# Mutating a minibinder against a YecA family protein

The target is a YecA family protein from Pseudomonadota, possibly a single domain of it.

Target sequence: MAASSGIGQDGAFYEQFQALLNESIPDCSPAEVQGMLTGLVCAGETVDQFNSWGALLVENDPKNPANERTQDALCAFMAMTHKDLGGKDFRFRLLLPPDTDPVTERTQAMAQWCHGFGAGFHWNGLVKPGRLETYAQDAINDIAELAQVDTASAASGDDDALIEIEEYLKVAVQLIFEAVEASAATHTH

Starting binder sequence: MKSVEELKAMSDEELEAYRAELKAERIAREERGQPGGTVTYFLNEMLTLVVLRFQQWDRYFERRERR

In silico complex, binder last:
């Protein structure tokens, strides 16, 4: 599985990424993993830093031969995510199931993405509470709220609302990334 | 349920009140053991929040754009 050769993030890529994760961390969804990598990037974690400790996320069994392939793919995806957020062309996209999946499953994946984002963003405490402008802190809090949905009780949903929330998340992530970068720049020696 | 257009016509205070109303109904349904439609209430609760945030961000960044 050559995740580093993937150009777009679409339904076929989602399934390919799930297949890769199934080799070492089958309990994780692609949405949750991308959320986590995105949170790490937004908090200023570098791919080199992640490579030094990311094995803790890949598998409980240190003898699993798939661990290295999975770790390499996560590092590549993290690097692509950083490039997309750091560019001026607004290329970042959430990794979610296809629009043709049921609304309840897409909502669950969105919540998983948001949960992953929070875990990644807060992983090392690199961004201190109160250091960001209000709009960025609001965005972080909104993502945490979205992570709390309980889809086990779901019966039906509204595609239009989900589409707007996904667009919101794209903007929110970009704003958070830029706010953290701006904060770090004011503290550079 | 209010449409995106209806939500965009509301003030910040009206949006906050509507969101609280949606959240209260979602919780009440869960407490009555009638969870049908709770995802719809959640999604519309979050849509209302999203509209509020975009309006707040538009005002904030518009102010900063002019120096």
């Amino acid at each position: 599985m050559a995740a580093s050769s993937g150009i777009g993030q679409d339904g076929a890529f989602y399934e390919q990424f799930q297949a890769l994760l199934n080799e070492s961390i089958p309990d994780c969804s692609p949405a949750e993993v991308q959320g986590m990598l995105t949170g790490l990037v937004c908090a200023g974690e570098t791919v080199d830093q992640f490579n030094s400790w990311g094995a803790l996320l890949v598998e409980n069994d240190p003898k699993n031969p798939a661990n290295e392939r999975t770790q390499d793919a996560l590092c590549a995806f993290m690097a692509m995510t950083h490039k997309d957020l750091g560019g001026k062309d607004f290329r970042f996209r959430l990794l979610l199931p296809p629009d043709t999946d049921p609304v309840t499953e897409r909502t669950q994946a969105m919540a998983q993405w948001c949960h992953g984002f929070g875990a990644g963003f807060h992983w090392n405490g690199l961004v201190k509470p109160g250091r960001l402008e209000t709009y960025a802190q609001d965005a972080i809090n909104d993502i945490a709220e979205l992570a709390q949905v309980d889809t086990a009780s779901a019966a039906s949903g509204d595609d239009d609302a989900l589409i707007e929330i996904e667009e919101y998340l794209k903007v929110a992530v970009q704003l958070i990334f830029e706010a953290v970068e701006a904060s770090a720049a004011t503290h550079t020696h | 349920m209010k449409s995106v257009e209806e939500l965009k016509a509301m003030s910040d205070e009206e949006l906050e009140a509507y969101r609280a109303e949606l959240k209260a109904e979602r919780i009440a349904r869960e407490e009555r053991g009638q969870p049908g439609g709770t995802v719809t209430y959640f999604l519309n609760e979050m849509l209302t929040l999203v509209v509020l945030r975009f309006q707040q961000w538009d005002r904030y960044f518009e102010r900063r754009e002019r120096r």

All structures and binding outcomes here are computed predictions, not measurements.

## Along the binder's third helix

Problem: How does F42Q, early in the binder's third helix, affect the starting design?

Solution: The mutant is a far better predicted binder and becomes the baseline. Phe42 lies against target Leu146 and Val149, whereas Gln42 keeps the Val149 contact and hydrogen-bonds to the backbone of target Asp150. Elsewhere, binder Lys8 gains a salt bridge to target Glu164. A flexible side chain with a polar tip probably suits this spot better than an aromatic ring.

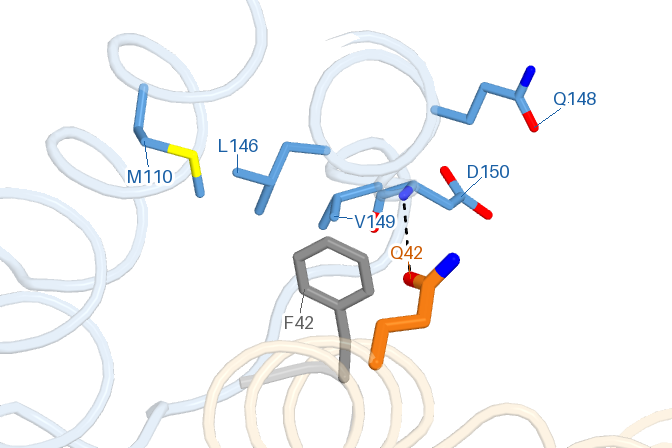
F42Q near target Leu146, Val149 and Asp150, with the old side chain gray, the new one orange and target residues blue. Here and below, any dashes link polar atoms that lie close in one sampled model; the discussion ignores those that don't recur across predictions.

Problem: What does Q42K do at the same position?

Solution: Predicted binding is essentially unchanged, so Gln42 stays. Lysine trades glutamine's contacts for a salt bridge to target Glu145. The backbone hydrogen bond thus appears replaceable by another polar interaction.

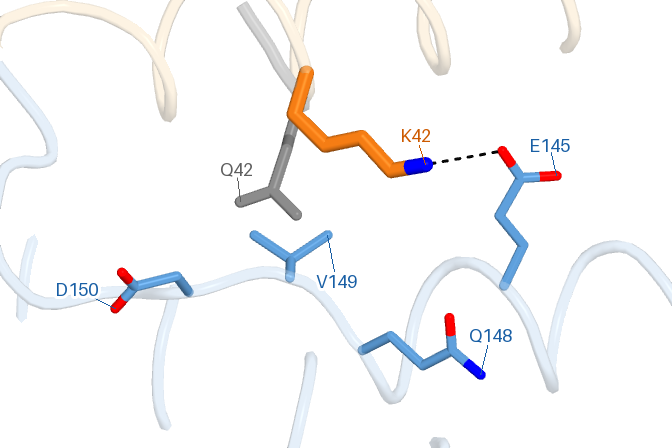
Q42K beside target Glu145, Val149 and Asp150.

Problem: R64K keeps a positive charge near the end of the third helix. How does it fare?

Solution: It gives a poorer predicted binder, and Arg64 is retained. Arginine only grazes target Glu133 and Tyr135, while lysine makes no lasting contact, and binder Trp57 also loses touch with Tyr135. Arginine's reach may help, though such faint contacts offer little explanation.

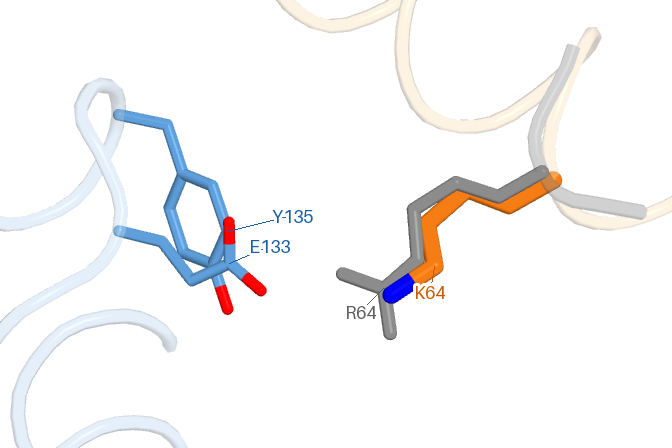
R64K near target Glu133 and Tyr135.

## The central contacts and their surroundings

Problem: What follows from R19T in the second helix, P35I in the loop after it, and L49E and F54Y in the third helix?

Solution: This is a far poorer predicted binder, and the baseline stands. No reliable bound arrangement emerges, so only the old contacts offer clues. Binder Arg19 pairs with target Glu145, Pro35 brushes target Ser153, Leu49 rests on target Asp142, and Phe54 meets target Tyr168 and Val171. Removing a positive charge and adding a negative one near two acidic residues could cause repulsion, but no mutation is tested alone.

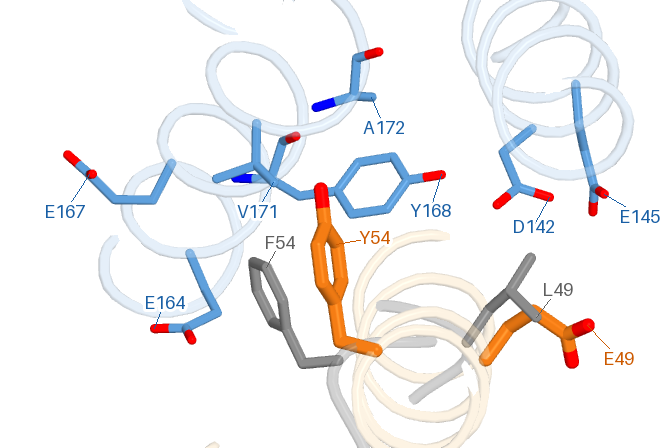
F54Y and L49E, superimposed on the baseline pose, near target Asp142, Tyr168 and Val171.

Problem: N44G, R53H, Y60I and F61V all shrink side chains in the third helix. What is their joint effect?

Solution: They make a much poorer predicted binder and are dropped. Binder Arg53 forms salt bridges with target Asp138 and Asp142, which histidine reduces to packing and a hydrogen bond. Ile60 still touches target Tyr135 but cannot hydrogen-bond to target Glu133. Val61 loses phenylalanine's hold on target Tyr135 and Leu175, and Gly44 gives up a faint contact with target Asp158. Any of these losses may contribute.

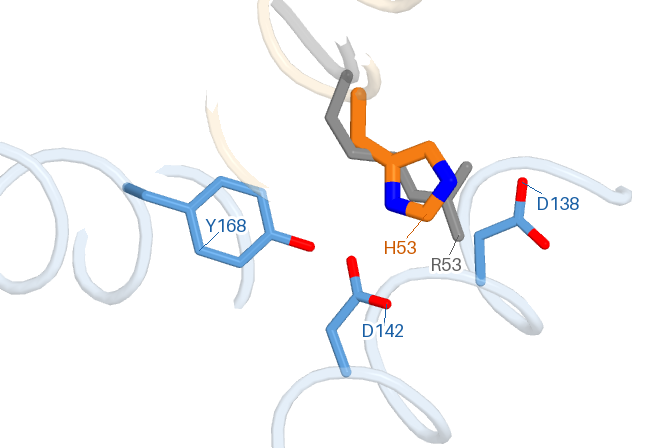
R53H among target Asp138, Asp142 and Tyr168.

Problem: How does the baseline respond to V4L in the first helix plus L47F, L49D and F61V in the third?

Solution: The result is a far poorer predicted binder, which is set aside. Its position on the target is uncertain. In the baseline, binder Leu47 sits against target Ala161 and Glu164, where phenylalanine might be too bulky, and Val4 only skims the surface nearby. Asp49 would bring a negative charge toward target Asp142, and Phe61 is again lost. These possible causes cannot be separated.

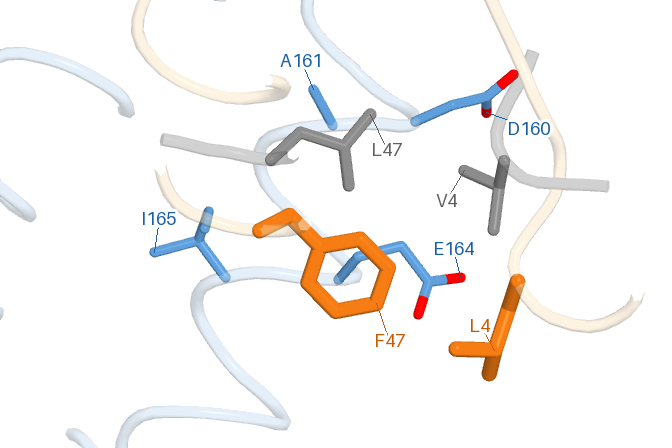
L47F and V4L near target Asp160, Ala161, Glu164 and Ile165.

Problem: What happens with F54M alone, midway along the third helix?

Solution: A better predicted binder results, and Met54 joins the baseline. Methionine touches target Tyr168 and Val171, just as phenylalanine does. Elsewhere, binder Val4 settles against target Asp160 and Glu164, and binder Leu43 against target Val149. A flexible chain may let the helix seat more comfortably, although the unchanged partners at position 54 do not explain the gain.

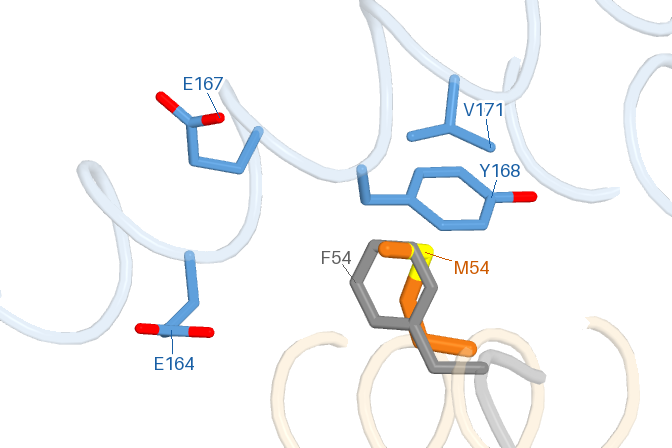
F54M against target Tyr168 and Val171.

Problem: Where do V39H, L49R and F61V, spread along the third helix, leave the design?

Solution: They leave it a much poorer predicted binder, so none is kept. The mutant cannot be placed on the target with confidence. All three original residues make contacts, including binder Val39 with target Asp150, Ser153 and Ala154. Position 49 now carries the opposite charge to before, which hints that losing leucine matters, but the accompanying mutations cloud that inference.

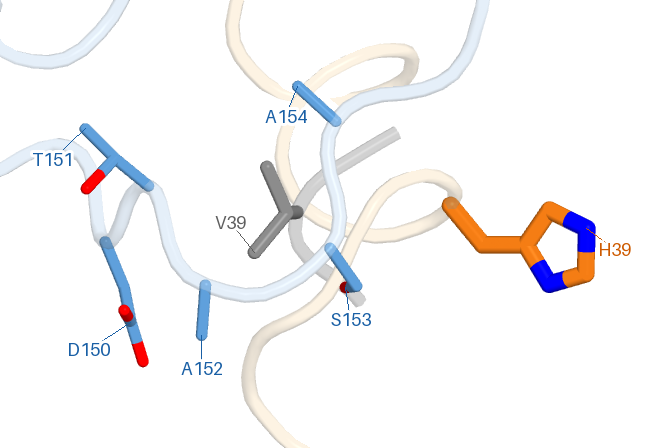
V39H, superimposed on the baseline pose, near target Asp150, Ser153 and Ala154.

Problem: K8R in the first helix and R53K and R66K in the third all preserve charge. How does this mutant compare?

Solution: It is a far poorer predicted binder, with no dependable pose, and is discarded. In the baseline, binder Lys8 pairs with target Glu164, Arg66 has no stable partner, and Arg53 spans target Asp138 and Asp142 while leaning on target Tyr168. Lysine lacks arginine's broad, flat guanidinium group, making R53K a plausible but unproven cause.

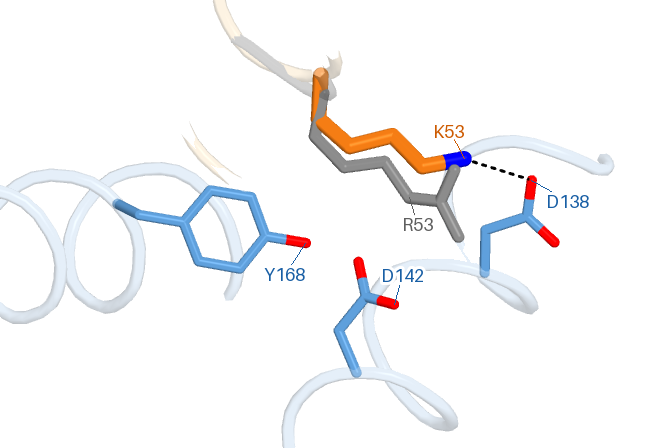
R53K beside target Asp138, Asp142 and Tyr168.

## The loop and the start of the third helix

Problem: What comes of R32A in the second helix, G36P in the loop, and V39L and M46K in the third helix?

Solution: Together they yield a better predicted binder, and all four are carried forward. Pro36 meets target Asp150, where glycine has no lasting contact. Leu39 keeps valine's contact with target Ala154, leaves Asp150 and Ser153, and reaches target Thr104, Thr107, Thr151 and Gly157. Lys46 preserves methionine's packing against target Glu145 and Leu146, adding Val149 and a salt bridge to Glu145. Position 32 has no steady partner either way. Wider packing, a stiffer loop and complementary charge may each help.

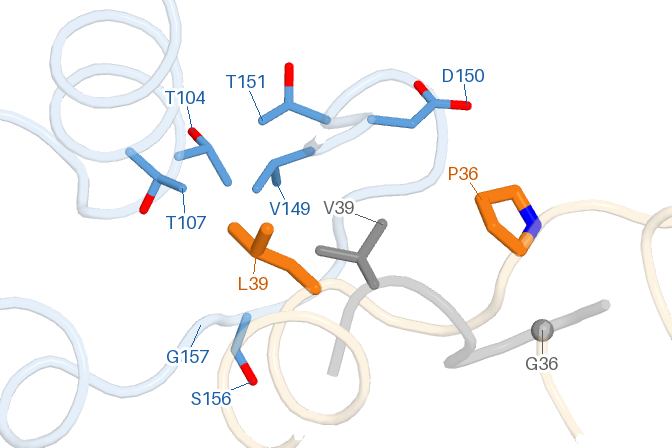
V39L and G36P near target Thr104, Thr107, Asp150 and Gly157.

## Around target Glu145 and Glu164

Problem: How do V4K, R19F, K46M and R64G, distributed over all three helices, change the prediction?

Solution: The mutant is a poorer predicted binder, and the baseline holds. Binder Lys4 gains a salt bridge to target Glu164. Positions 19 and 46 both lose theirs to target Glu145, although binder Lys23 forms one instead. Gly64 loses arginine's light contacts and may loosen the helix. The losses seem to outweigh the new charge pairs.

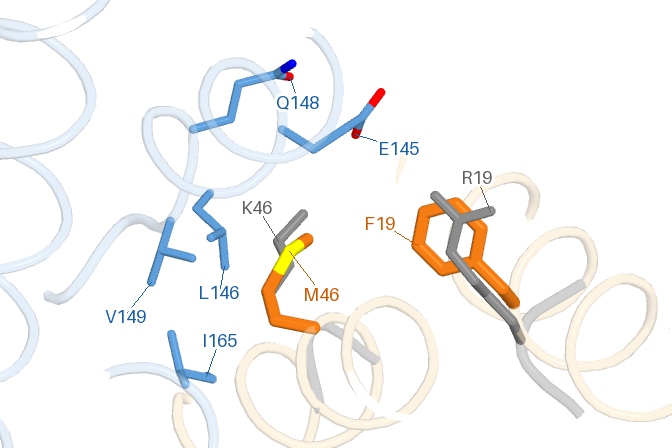
K46M and R19F near target Glu145, Leu146 and Val149.

Problem: What is the effect of K8H, R19P and L49R, one in each helix?

Solution: This combination makes a poorer predicted binder and is not adopted. His8 offers target Glu164 a hydrogen bond in place of a salt bridge. Pro19 loses the pairing with target Glu145 and could distort its helix. Arg49 fails to engage target Asp142 and Glu145, both of which leucine touches, so an opposite charge nearby does not guarantee a salt bridge.

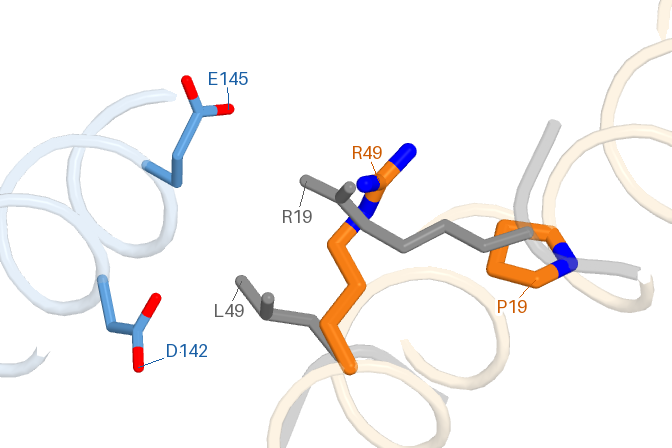
L49R and R19P near target Asp142 and Glu145.

Problem: Suppose R19F comes with V4Q in the first helix and E62G late in the third. What then?

Solution: The design becomes a better predicted binder and the new baseline. Gln4 gives up valine's contact with target Asp160 but hydrogen-bonds to target Glu164. Phe19 lies against target Glu145, whose salt bridges to binder Arg19 and Lys46 disappear as one to binder Lys23 forms. Binder Arg26 gains a hydrogen bond to target Gln148, while position 62 has no steady contact before or after. Since R19F appears in both a poorer and a better mutant, it cannot take the credit alone.

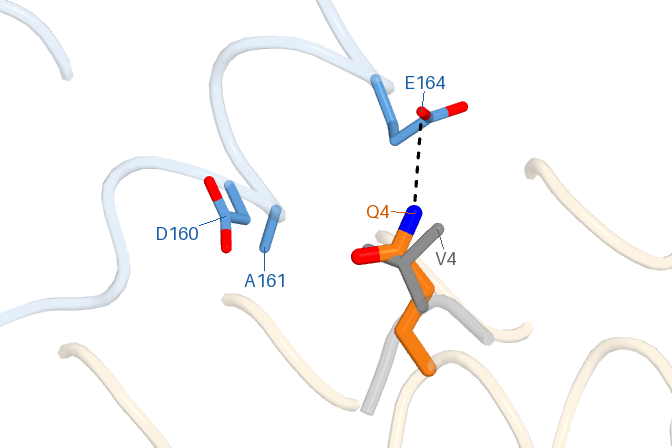
V4Q beside target Asp160, Ala161 and Glu164.

Problem: How does a mutant with Q4R and K8Y in the first helix and L39V and V50M in the third perform?

Solution: It is a much poorer predicted binder, so the baseline remains. Arg4 forms salt bridges with target Asp158, Asp160 and Glu164, but Tyr8 replaces lysine's salt bridge with a hydrogen bond and packing. Val39 touches only target Thr151, abandoning leucine's patch around target Val103, Thr104 and Thr107. Met50 keeps target Tyr168 but shifts from target Ile165 to Asp142 and Leu146. Extra charge pairs apparently do not offset the other changes.

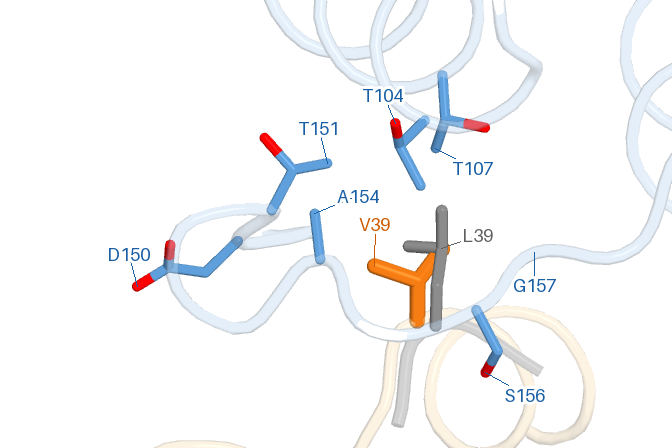
L39V near target Thr104, Thr107, Thr151 and Ala154.

Problem: F19Y adds a hydroxyl group to a ring in the second helix. What does it do?

Solution: A far poorer predicted binder results, and Phe19 stays. The binder adopts a different pose: whereas Phe19 rests on target Glu145, Tyr19 touches target Arg69 and hydrogen-bonds to target Asp72. The hydroxyl may fit badly at the original site, but the contacts do not explain so large a move.

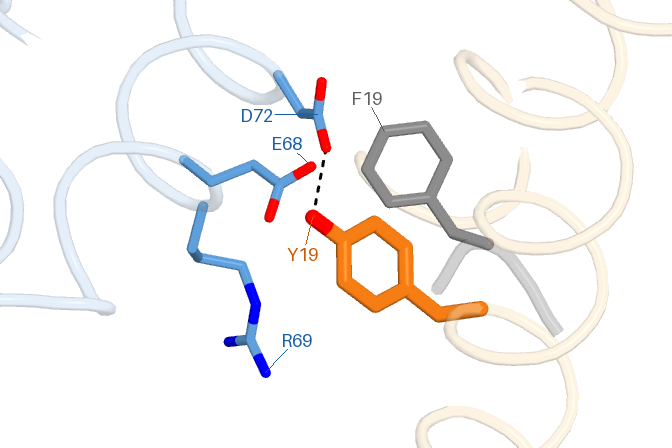
F19Y near target Glu68, Arg69 and Asp72, with the baseline binder superimposed on the new pose.

## The whole interface

The best design carries V4Q, R19F, R32A, G36P, V39L, F42Q, M46K, F54M and E62G. It is a far better predicted binder than the start, with a confidently modelled interface.

Final binder sequence: MKSQEELKAMSDEELEAYFAELKAERIAREEAGQPPGTLTYQLNEKLTLVVLRMQQWDRYFGRRERR

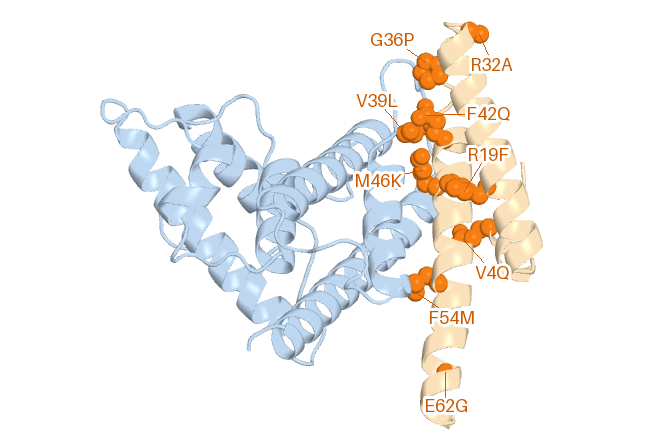
The final complex, with the target pale blue, the binder pale orange and side chains that differ from the start as orange spheres.

The predictions favor a third helix with a largely hydrophobic face. Binder Leu39 reaches the patch around target Thr104, while Leu47, Val50 and Met54 follow the target helix from Ala161 to Tyr168. The binder's aromatic Trp57, Tyr60 and Phe61 gather around target Tyr135, with Trp57 and Phe61 also reaching target Leu175. Single mutations support methionine over phenylalanine at 54, glutamine or lysine at 42, arginine over lysine at 64, and phenylalanine over tyrosine at 19.

Around that face, the predictions favor basic or polar partners for the target's acidic residues: binder Arg53 for target Asp138 and Asp142, binder Lys23, Arg26 and Lys46 around target Glu145, and binder Gln4 and Lys8 for target Glu164. They disfavor a charge at binder position 49, valine at 61, and replacement of Arg53 or Lys8, although these cautions rest on combined mutations.